Minibinder mutations against alpha-tocopherol transfer protein

The target is alpha-tocopherol transfer protein isoform X1, from Anthophila.

Target sequence: MEQEGRQDADRVADSRWKTDAPCLKMGNFVLKMDFDEGDEYFREKARDELRETPEIVEQSLNDFRTMVKAESNLVVPDDDEFYKKFLRPCKWYPKSSFELMKRFYKFKLNNPRYSRDLLPSNEQKVLCSDIAIPLPDRTADGCKMILINAGKQWNPKLITSDEILRTTMLLIEIAINEPKTQICGIHTIINMAGFSLSHVTHITPSFAAAMTEWIQRCLPCRIKGIHIVNQPFIFKMVYAIFKPFLLEKTRKRLHFHGTDREALISFLGVKNLPIEFGGELEMPNEPIGRNIYEYVRNKFEKKFEETNKFGYIVNEK

Starting binder sequence: MKTVEELFDDLYALIERLSGDVKRRFMGLYRNLKRSYYVPGIYTEKDARRMIQMMMDEVEKELAK

A model of the two together, with the target as the first chain:
Amino acid sequence: MEQEGRQDADRVADSRWKTDAPCLKMGNFVLKMDFDEGDEYFREKARDELRETPEIVEQSLNDFRTMVKAESNLVVPDDDEFYKKFLRPCKWYPKSSFELMKRFYKFKLNNPRYSRDLLPSNEQKVLCSDIAIPLPDRTADGCKMILINAGKQWNPKLITSDEILRTTMLLIEIAINEPKTQICGIHTIINMAGFSLSHVTHITPSFAAAMTEWIQRCLPCRIKGIHIVNQPFIFKMVYAIFKPFLLEKTRKRLHFHGTDREALISFLGVKNLPIEFGGELEMPNEPIGRNIYEYVRNKFEKKFEETNKFGYIVNEK
Amino acid sequence: MKTVEELFDDLYALIERLSGDVKRRFMGLYRNLKRSYYVPGIYTEKDARRMIQMMMDEVEKELAK
């Protein structure tokens, strides 16, 4: 009987989103892409929350495709699975979905500090610092979780807030290729343990404006919750910087848990939440960030090289 | 006992003694906090007094370098 150790040595051989590809396994911490549409739970959630019926899907894809093909200078694949990434977060309303696609690509055009050469190979510094960590599997209700360690692990003399946001964008762009993630959404955990006044001085209104614009208007993703944990008193200074840019919908999704693990667990469950935050996931005793970096680079570099060519064409002259 | 306005003035004077990028970053934070003090629902007078003192302590550490 083959004994599967705490580490899977499968190699990433394919840059396509939907191909069978190796996973990263670090004991019980397992990262892999899941392109399954899901069981009855996911179908019911898509129907009840997103209006996703065969009839609406067919009509909305047709209407959306027509809008995309009519838009001057916008180059994207003619691919139903690609279109669904924008349709699902807008509940299959094709006009709203198309406006979201335009904002997504206009954001990339207008913000080269985030979009230029956004490749796994360029995100080594943040990933290897254990700042941005995609968590394995899902919450009990099917949401993907991303952990941002924005205090102890973040040295603002070495890594800017813009660089952290870049890596977060990369990880979310990977995650939204999963149908289950499109249907259920994402939770973000922002761990503020060790966050200090020196960190606050590196967070500007310009950064806050860009980050909130991206999250609230440009990201084709259902953001189900943003969970601030272990925040010190001085975090109120950060909130004061962000508050003018936050929409009410975003404020309702923003939760300040401090060290209240029961509140956090009520949103996320315990199974795939790290032990540090009151869950059951034992974080690996390995270089997590380095291993995630190598996995993400090996699996997704070529795919990002392809997808970075999508968007609005810039005139060469 | 000083008013919050007088404490902000003291903080400003202390930040002015810094130089370079460090001064710029503390001055940016100072301006955001002072403006936010007059916006209802962000933080209280008690919070403001605590925040100003924490900033003054940190600026003094920078000046001691």
């Amino acid at each position: 009987m083959e004994q599967e150790g705490r580490q899977d040595a499968d190699r990433v051989a394919d840059s396509r989103w939907k191909t069978d590809a190796p996973c990263l396994k670090m004991g019980n911490f397992v990262l892999k892409m899941d392109f399954d549409e899901g069981d009855e739970y996911f179908r019911e959630k898509a129907r009840d929350e997103l209006r996703e019926t065969p009839e609406i899907v067919e009509q909305s894809l047709n209407d959306f495709r027509t809008m995309v093909k009519a838009e001057s200078n916008l180059v994207v694949p003619d691919d139903d699975e690609f279109y669904k990434k924008f349709l699902r977060p807008c509940k299959w309303y094709p006009k709203s979905s198309f406006e979201l696609m335009k904002r997504f690509y206009k954001f990339k055009l207008n913000n080269p500090r985030y979009s230029r050469d956004l490749l796994p190979s360029n995100e080594q510094k943040v990933l290897c610092s254990d700042i941005a960590i995609p968590l394995p599997d899902r919450t009990a209700d099917g949401c993907k979780m991303i952990l941002i360690n924005a205090g102890k692990q973040w040295n603002p003399k070495l890594i800017t807030s813009d660089e952290i946001l870049r890596t977060t964008m990369l990880l979310i762009e990977i995650a939204i290729n999963e149908p289950k993630t499109q249907i259920c959404g994402i939770h973000t955990i922002i761990n503020m343990a060790g966050f200090s006044l020196s960190h606050v001085t590196h967070i500007t209104p310009s950064f806050a404006a860009a980050m909130t614009e991206w999250i609230q208007r440009c990201l084709p993703c259902r953001i189900k919750g943003i969970h601030i944990v272990n925040q010190p008193f001085i975090f109120k200074m950060v909130y004061a910087i962000f508050k003018p840019f936050l929409l009410e919908k975003t404020r309702k999704r923003l939760h300040f848990h401090g060290t209240d693990r029961e509140a956090l667990i009520s949103f996320l469950g315990v199974k795939n939440l790290p032990i540090e935050f009151g869950g059951e996931l034992e974080m690996p005793n390995e270089p997590i960030g380095r291993n995630i970096y190598e996995y993400v680079r090996n699996k997704f570099e070529k795919k990002f090289e392809e997808t970075n060519k999508f968007g609005y064409i810039v005139n060469e002259k | 006992m000083k008013t919050v306005e007088e404490l902000f003035d003291d903080l400003y004077a202390l930040i002015e003694r810094l130089s370079g990028d460090v001064k710029r970053r503390f001055m940016g934070l100072y301006r955001n906090l002072k403006r936010s003090y007059y916006v209802p629902g962000i933080y209280t007078e008690k919070d403001a007094r605590r925040m100003i003192q924490m900033m003054m302590d940190e600026v003094e550490k920078e000046l001691a370098k």

Every structure and binding outcome here comes from computational prediction, and none has been measured.

Mutant Arg25Lys shows greatly diminished predicted binding. In the parent sequence, Arg25 on the binder's second helix hydrogen-bonds to target Thr201 and lies against both Thr201 and His202. Lysine bonds to and touches only His202. The charge is unchanged, so the loss probably reflects arginine's longer reach and broad, flat guanidinium group.

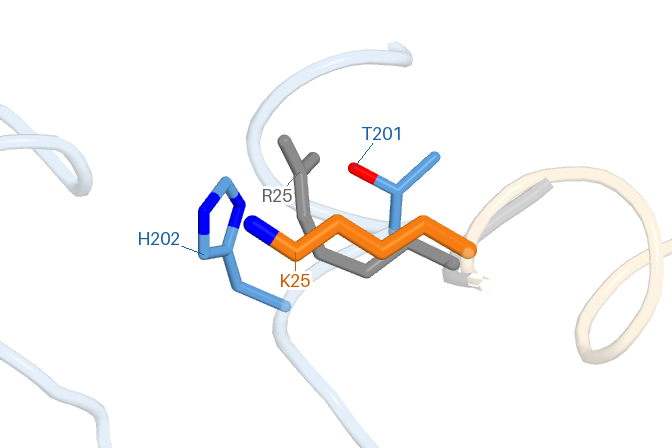
Arg25Lys beside target Thr201 and His202, with the old side chain gray, the new one orange and target residues blue. Each close-up shows one of several predicted models, with close polar atoms joined by dashes; a bond that most other predictions lack is treated as absent in the text.

With Leu33Phe/Ile42Asp in place, the binder is predicted to bind worse. Phenylalanine turns a glancing contact with target Met237 into fuller packing. In the binder's loop, Asp42 trades isoleucine's packing against target Ala240 and Lys243 for a salt bridge to Lys243. Binder Tyr43 gains a hydrogen bond to the backbone of target Lys236, while binder Asp47 stops packing against that lysine. The new contacts bring no net benefit, and neither mutation can be blamed alone.

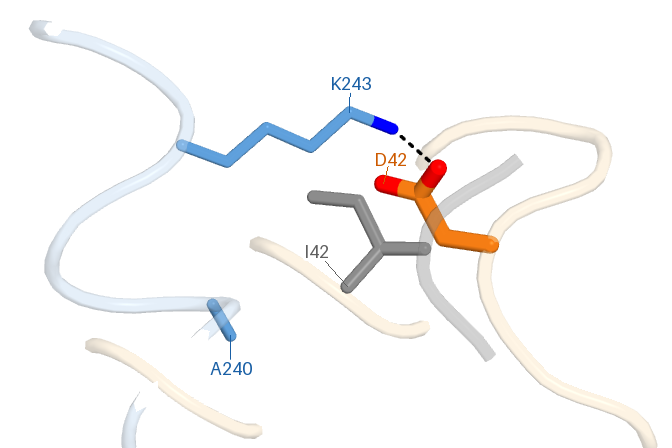
Ile42Asp with target Ala240 and Lys243.

For Leu33Trp/Glu58Met, predicted binding is much lower, and the binder cannot be placed reliably. In the parent, Leu33 grazes target Met237, and Glu58, on the third helix, rests against target Leu197. Tryptophan may be too bulky, or losing the glutamate may matter, but the causes cannot be separated.

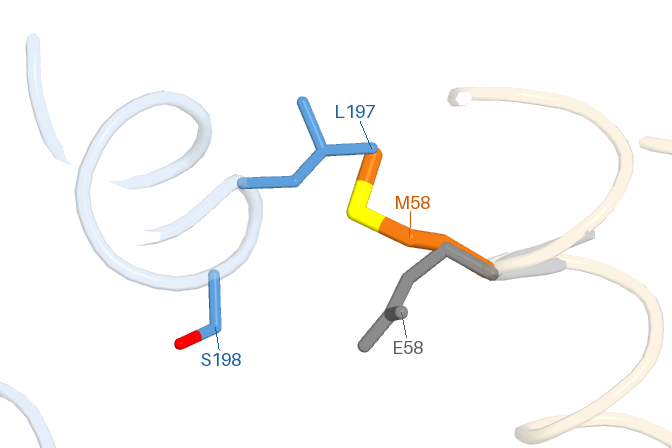
Glu58Met overlaid on the parent's pose, with target Leu197 and Ser198.

Met51Leu appears beneficial to predicted binding. Methionine, on the third helix, contacts target Phe233, Lys236 and Met237. Leucine keeps Phe233 and Met237 but exchanges Lys236 for Ile234, so its partners are now all hydrophobic. A branched, less flexible side chain plausibly fits this patch better, even though binder Asn32 and Ile42 lose their packing against target Ile241 and Ala240, respectively. Met51Leu joins the parent sequence.

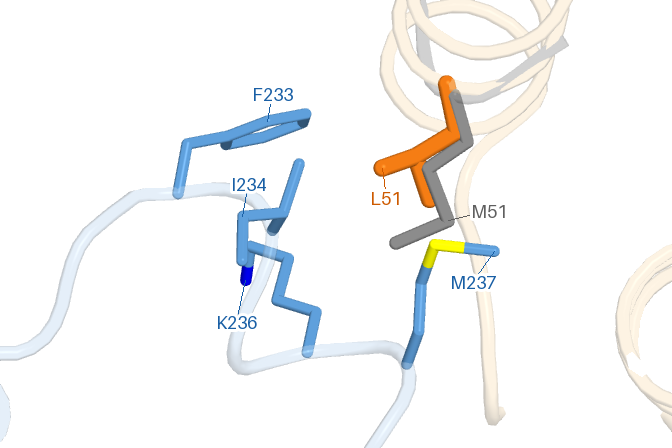
Met51Leu with target Phe233, Ile234, Lys236 and Met237.

Predicted engagement of the target by the Gln53Lys mutant stays about the same. Neither side chain makes lasting contact with the target from this spot on the third helix, which probably explains why the added charge is tolerated. Binder Asn32 settles back against target Ile241 without evident benefit. The parent keeps Gln53.

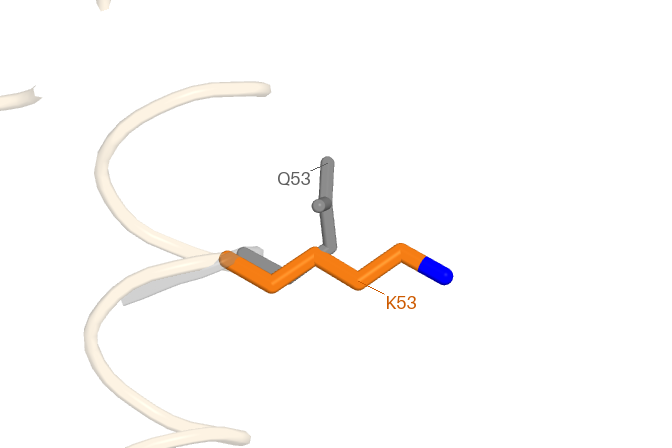
Gln53Lys, with no target residue close enough to draw.

The computed outcome for Arg25His/Leu51Met, relative to the parent sequence, is a large loss, with no dependable binding pose. Histidine is probably too short to reproduce Arg25's hydrogen bonds, which in this parent reach both target Thr201 and His202. Restoring methionine also undoes the earlier gain at the hydrophobic patch. Since the starting design has a pose with Met51, histidine is the likelier reason that none emerges here.

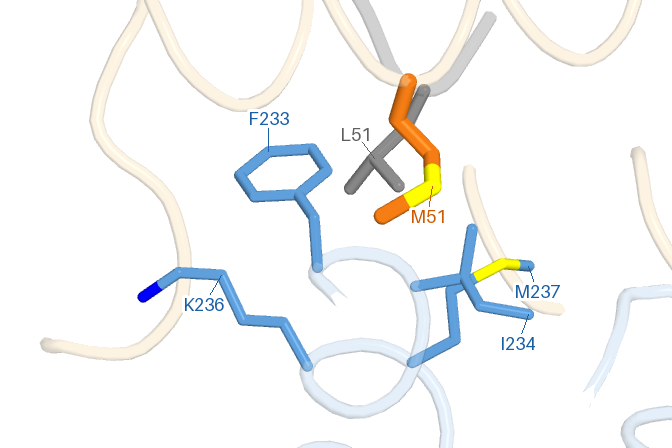
Leu51Met with target Phe233, Ile234, Lys236 and Met237.

Mutant Leu29Arg/Ser36Glu has sharply diminished predicted binding and no trustworthy pose. Both positions lie on the second helix, where Leu29 nestles against target Val200 and Met237 and Ser36 just brushes target Ala240. Burying a charge against nonpolar side chains is generally costly, and either mutation could incur that cost.

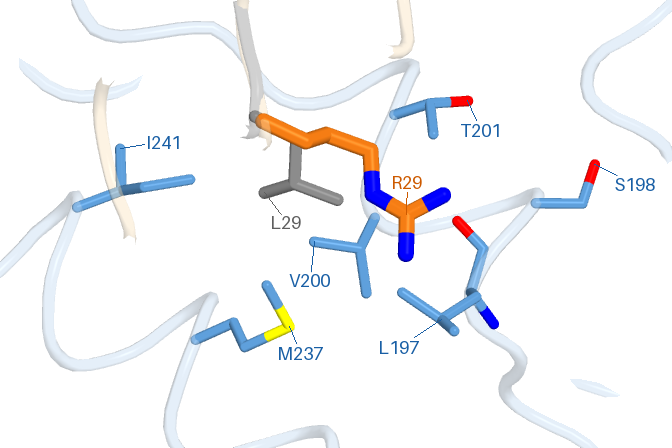
Leu29Arg overlaid on the parent's pose, with target Leu197, Ser198, Val200, Thr201, Met237 and Ile241.

With Phe26Ile/Leu33Ala in place, the binder is expected to bind far worse. In this parent, Phe26 leans on target Thr201 and Leu33 on target Met237, and the smaller replacements hardly reach those partners. Binder Leu29 picks up target Leu197, and binder Ile42 picks up target Lys243, but these contacts do not compensate. Thinner packing along the second helix is a reasonable explanation, though each mutation's share is unknown.

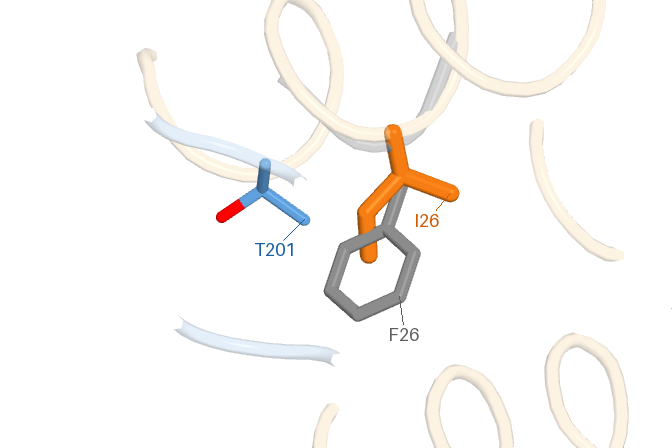
Phe26Ile with target Thr201.

For Phe26Ile/Leu29Pro, computed binding is much lower. Ile26 again only skims target Thr201, while Pro29 touches target Val200 and Thr201 but gives up leucine's contact with Met237. Binder Arg25 loses its hold on target His202, and binder Met54 leaves target Phe233. Proline lacks the backbone hydrogen a helix needs, so a distortion could explain these wider changes, although Phe26Ile may contribute too.

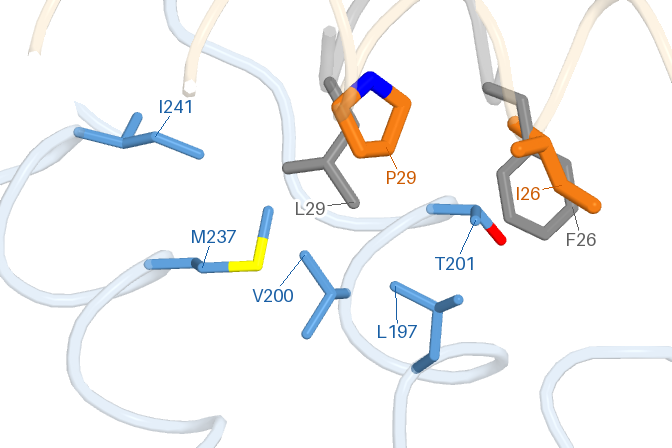
Leu29Pro and Phe26Ile with target Leu197, Val200, Thr201, Met237 and Ile241.

Arg31Lys/Met56Ile appears to benefit predicted binding. Neither position, on the second and third helices respectively, touches the target consistently before or after, so the contacts do not explain the gain. An effect on the binder's own fold is possible but unproven. Both mutations enter the parent sequence.

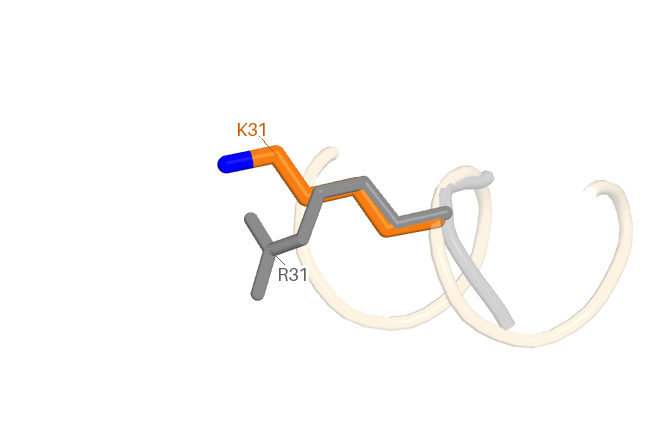
Arg31Lys, with no target residue near enough to show.

Modelled engagement by the Ile42Asn/Thr44Ser mutant wanes. Ile42 now only grazes target Ala240 and Lys243, and asparagine replaces this with a hydrogen bond to Lys243. Loop position 44 makes no regular target contact with either side chain. Binder Tyr43 bonds to the backbone of target Lys236, and binder Lys65 moves away from the like charge of target Lys157. These changes look favorable, so they leave the loss unexplained.

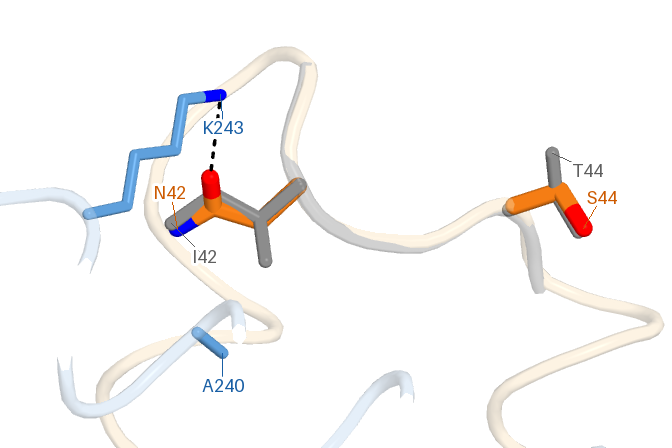
Ile42Asn and Thr44Ser with target Ala240 and Lys243.

The predicted outcome for Pro40Ala/Ile42Asn against the parent sequence is a wash. Loop position 40 stays clear of the target. Asn42 again bonds to target Lys243, and binder Tyr43 gains the Lys236 backbone bond while losing its packing on target Ala240. Asparagine is therefore tolerable in this combination, which casts suspicion on Thr44Ser in the previous mutant, unless Pro40Ala offsets a cost here. The parent is unchanged.

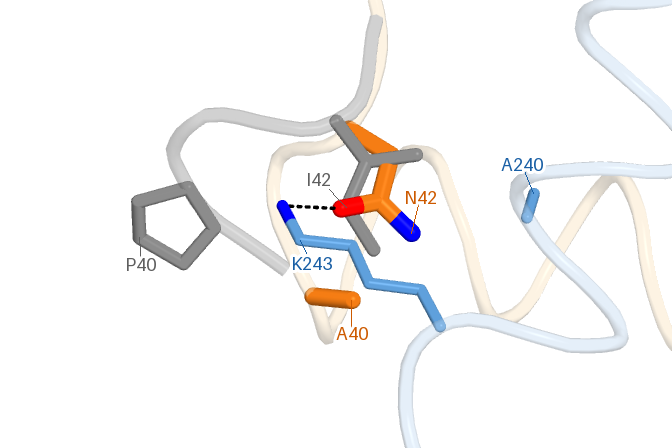
Ile42Asn and Pro40Ala with target Ala240 and Lys243.

Mutant Ser36Val shows strongly diminished predicted binding. Valine presses against target Ala240, which serine hardly touches, while binder Tyr43 loses its own packing there and bonds to the backbone of target Lys236. Valine may crowd out the tyrosine, and its branching next to the backbone is also less favorable in helices than the shape of leucine or alanine. An added hydrophobic contact is not automatically an improvement.

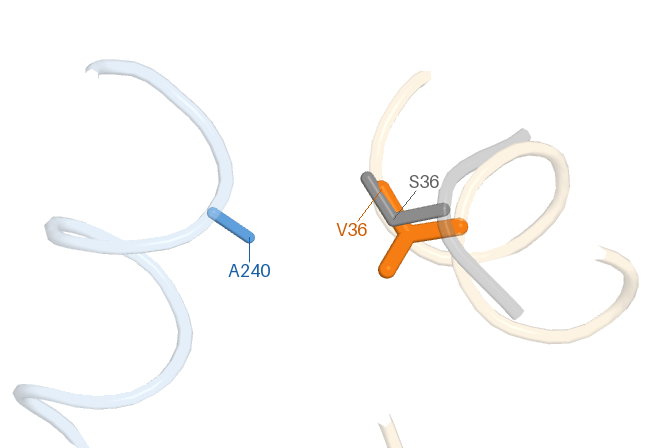
Ser36Val with target Ala240.

With Gly28Arg in place, the binder is predicted to bind worse. Gly28, on the second helix, has no stable target contact, whereas arginine hydrogen-bonds to the backbone of target Thr201 and lies against Thr204. Binder Tyr43 again bonds to the Lys236 backbone of the target. These added contacts do not account for the loss, and the parent stays as it is.

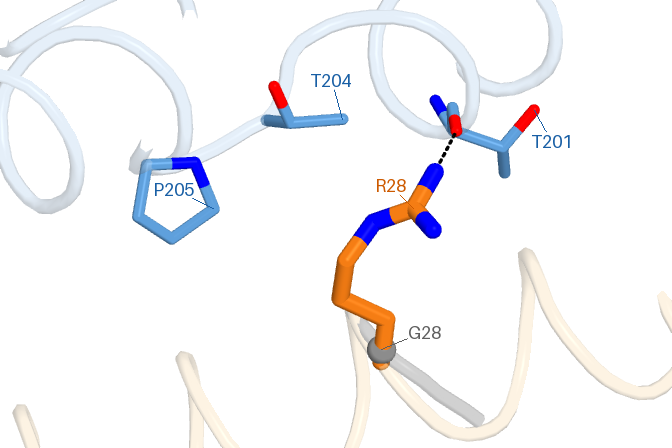
Gly28Arg with target Thr201, Thr204 and Pro205.

For Asn32Ala, predicted binding is far lower. Asn32, on the second helix, rests on target Ile241 in this parent, and alanine scarcely reaches it. Binder Ser36 and Ile42 close in on target Ala240, with Ser36 bonding to its backbone. Meanwhile binder Arg25 loses its bond to target Thr201, and binder Tyr43 and Met55 lose their packing on target Lys236 and Leu197, respectively. This suggests that asparagine's bulk helps set the angle at which the binder sits.

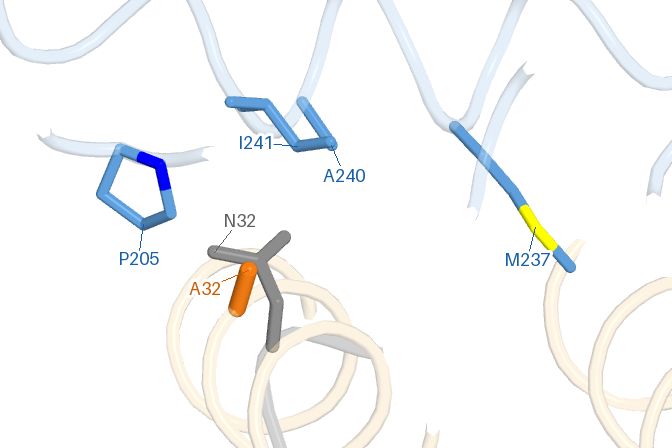
Asn32Ala with target Pro205, Met237, Ala240 and Ile241.

Leu51Gln/Glu58Lys appears highly detrimental to predicted binding, and no reliable pose emerges. Glutamine puts a polar amide where leucine meets target Phe233, Ile234 and Met237, and lysine reverses the charge beside target Leu197. The first change is an obvious chemical mismatch, but both mutants that replace Glu58 lack a clear pose, so the second may matter too.

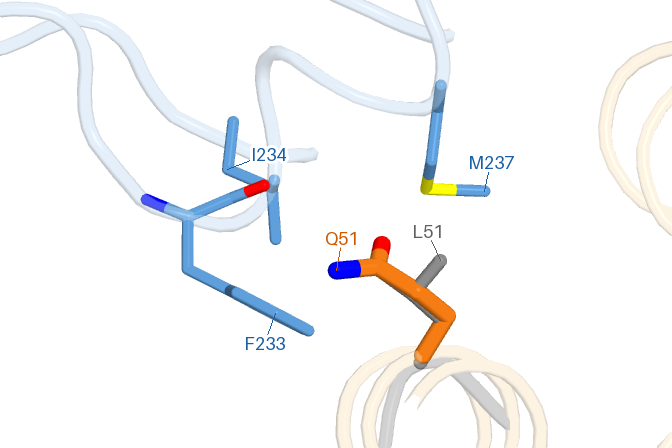
Leu51Gln overlaid on the parent's pose, with target Phe233, Ile234 and Met237.

Predicted engagement by the Gly28Arg/Arg35Tyr mutant intensifies. Arg28 again bonds to the backbone of target Thr201 and lies against Thr204, and it now also reaches Pro205. Position 35, on the same helix, makes no sustained target contact as arginine or tyrosine. Because Gly28Arg alone fares worse on the same parent, Arg35Tyr makes the difference in this pairing, though it is never tested alone. It may act indirectly, perhaps by offsetting the added positive charge. Both mutations are kept.

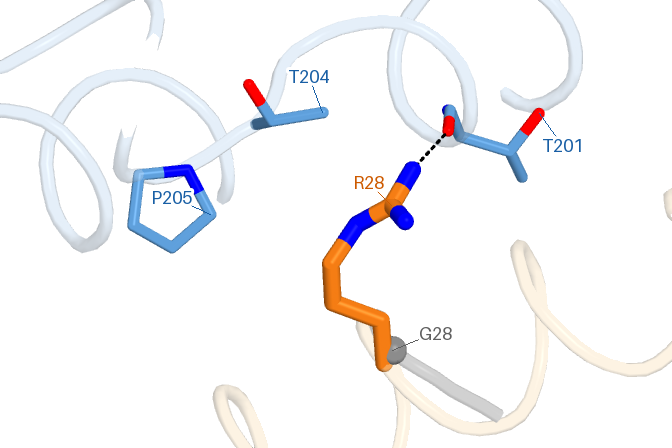
Gly28Arg in the double mutant, with target Thr201, Thr204 and Pro205.

This mutant is the best design overall. It carries Gly28Arg/Arg31Lys/Arg35Tyr/Met51Leu/Met56Ile, has a confidently modelled interface, and is predicted to bind far better than the starting design.

Final binder sequence: MKTVEELFDDLYALIERLSGDVKRRFMRLYKNLKYSYYVPGIYTEKDARRLIQMMIDEVEKELAK

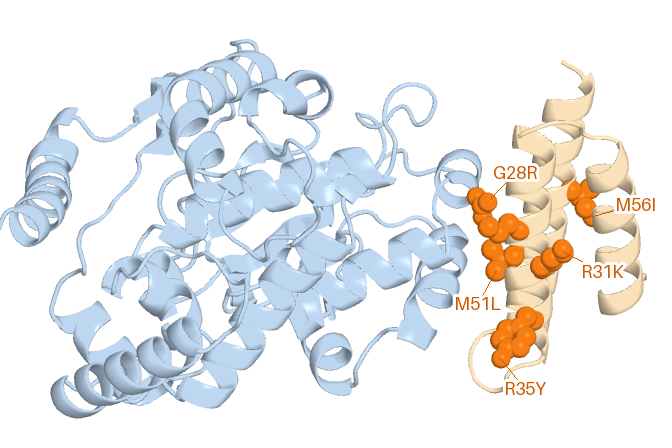
The whole final complex, with the target pale blue, the binder pale orange and side chains that differ from the start as orange spheres.

The predictions favor a binder that covers the target's hydrophobic helical surface with well-fitted nonpolar side chains. On the binder's third helix, leucine at 51 suits target Phe233, Ile234 and Met237. Binder Arg50 and Met54 add cover at Phe233, Met55 and Glu58 lie against target Leu197, and Asp47 forms a salt bridge with target Lys236. The binder's loop contributes Tyr43, against target Lys236 and Ala240.

On the binder's second helix, the predictions favor Phe26 against target Thr201, Leu29 against Val200 and Met237, and Leu33 against Met237, although these positions are tested only in double mutants. Single mutants support arginine at 25 for bonding to target Thr201 and His202, asparagine over alanine at 32, and serine over valine at 36. Arg28 extends the interface to target Thr204 and Pro205, but is favored only alongside Tyr35.

The changes to avoid, by these predictions, are shortening Arg25 or Asn32, enlarging Ser36, and probably putting charge, polar groups or proline into the hydrophobic contacts. Polar contacts from binder position 42 to target Lys243 bring no computed gain in the combinations tried, while positions away from the target can still change the predicted outcome.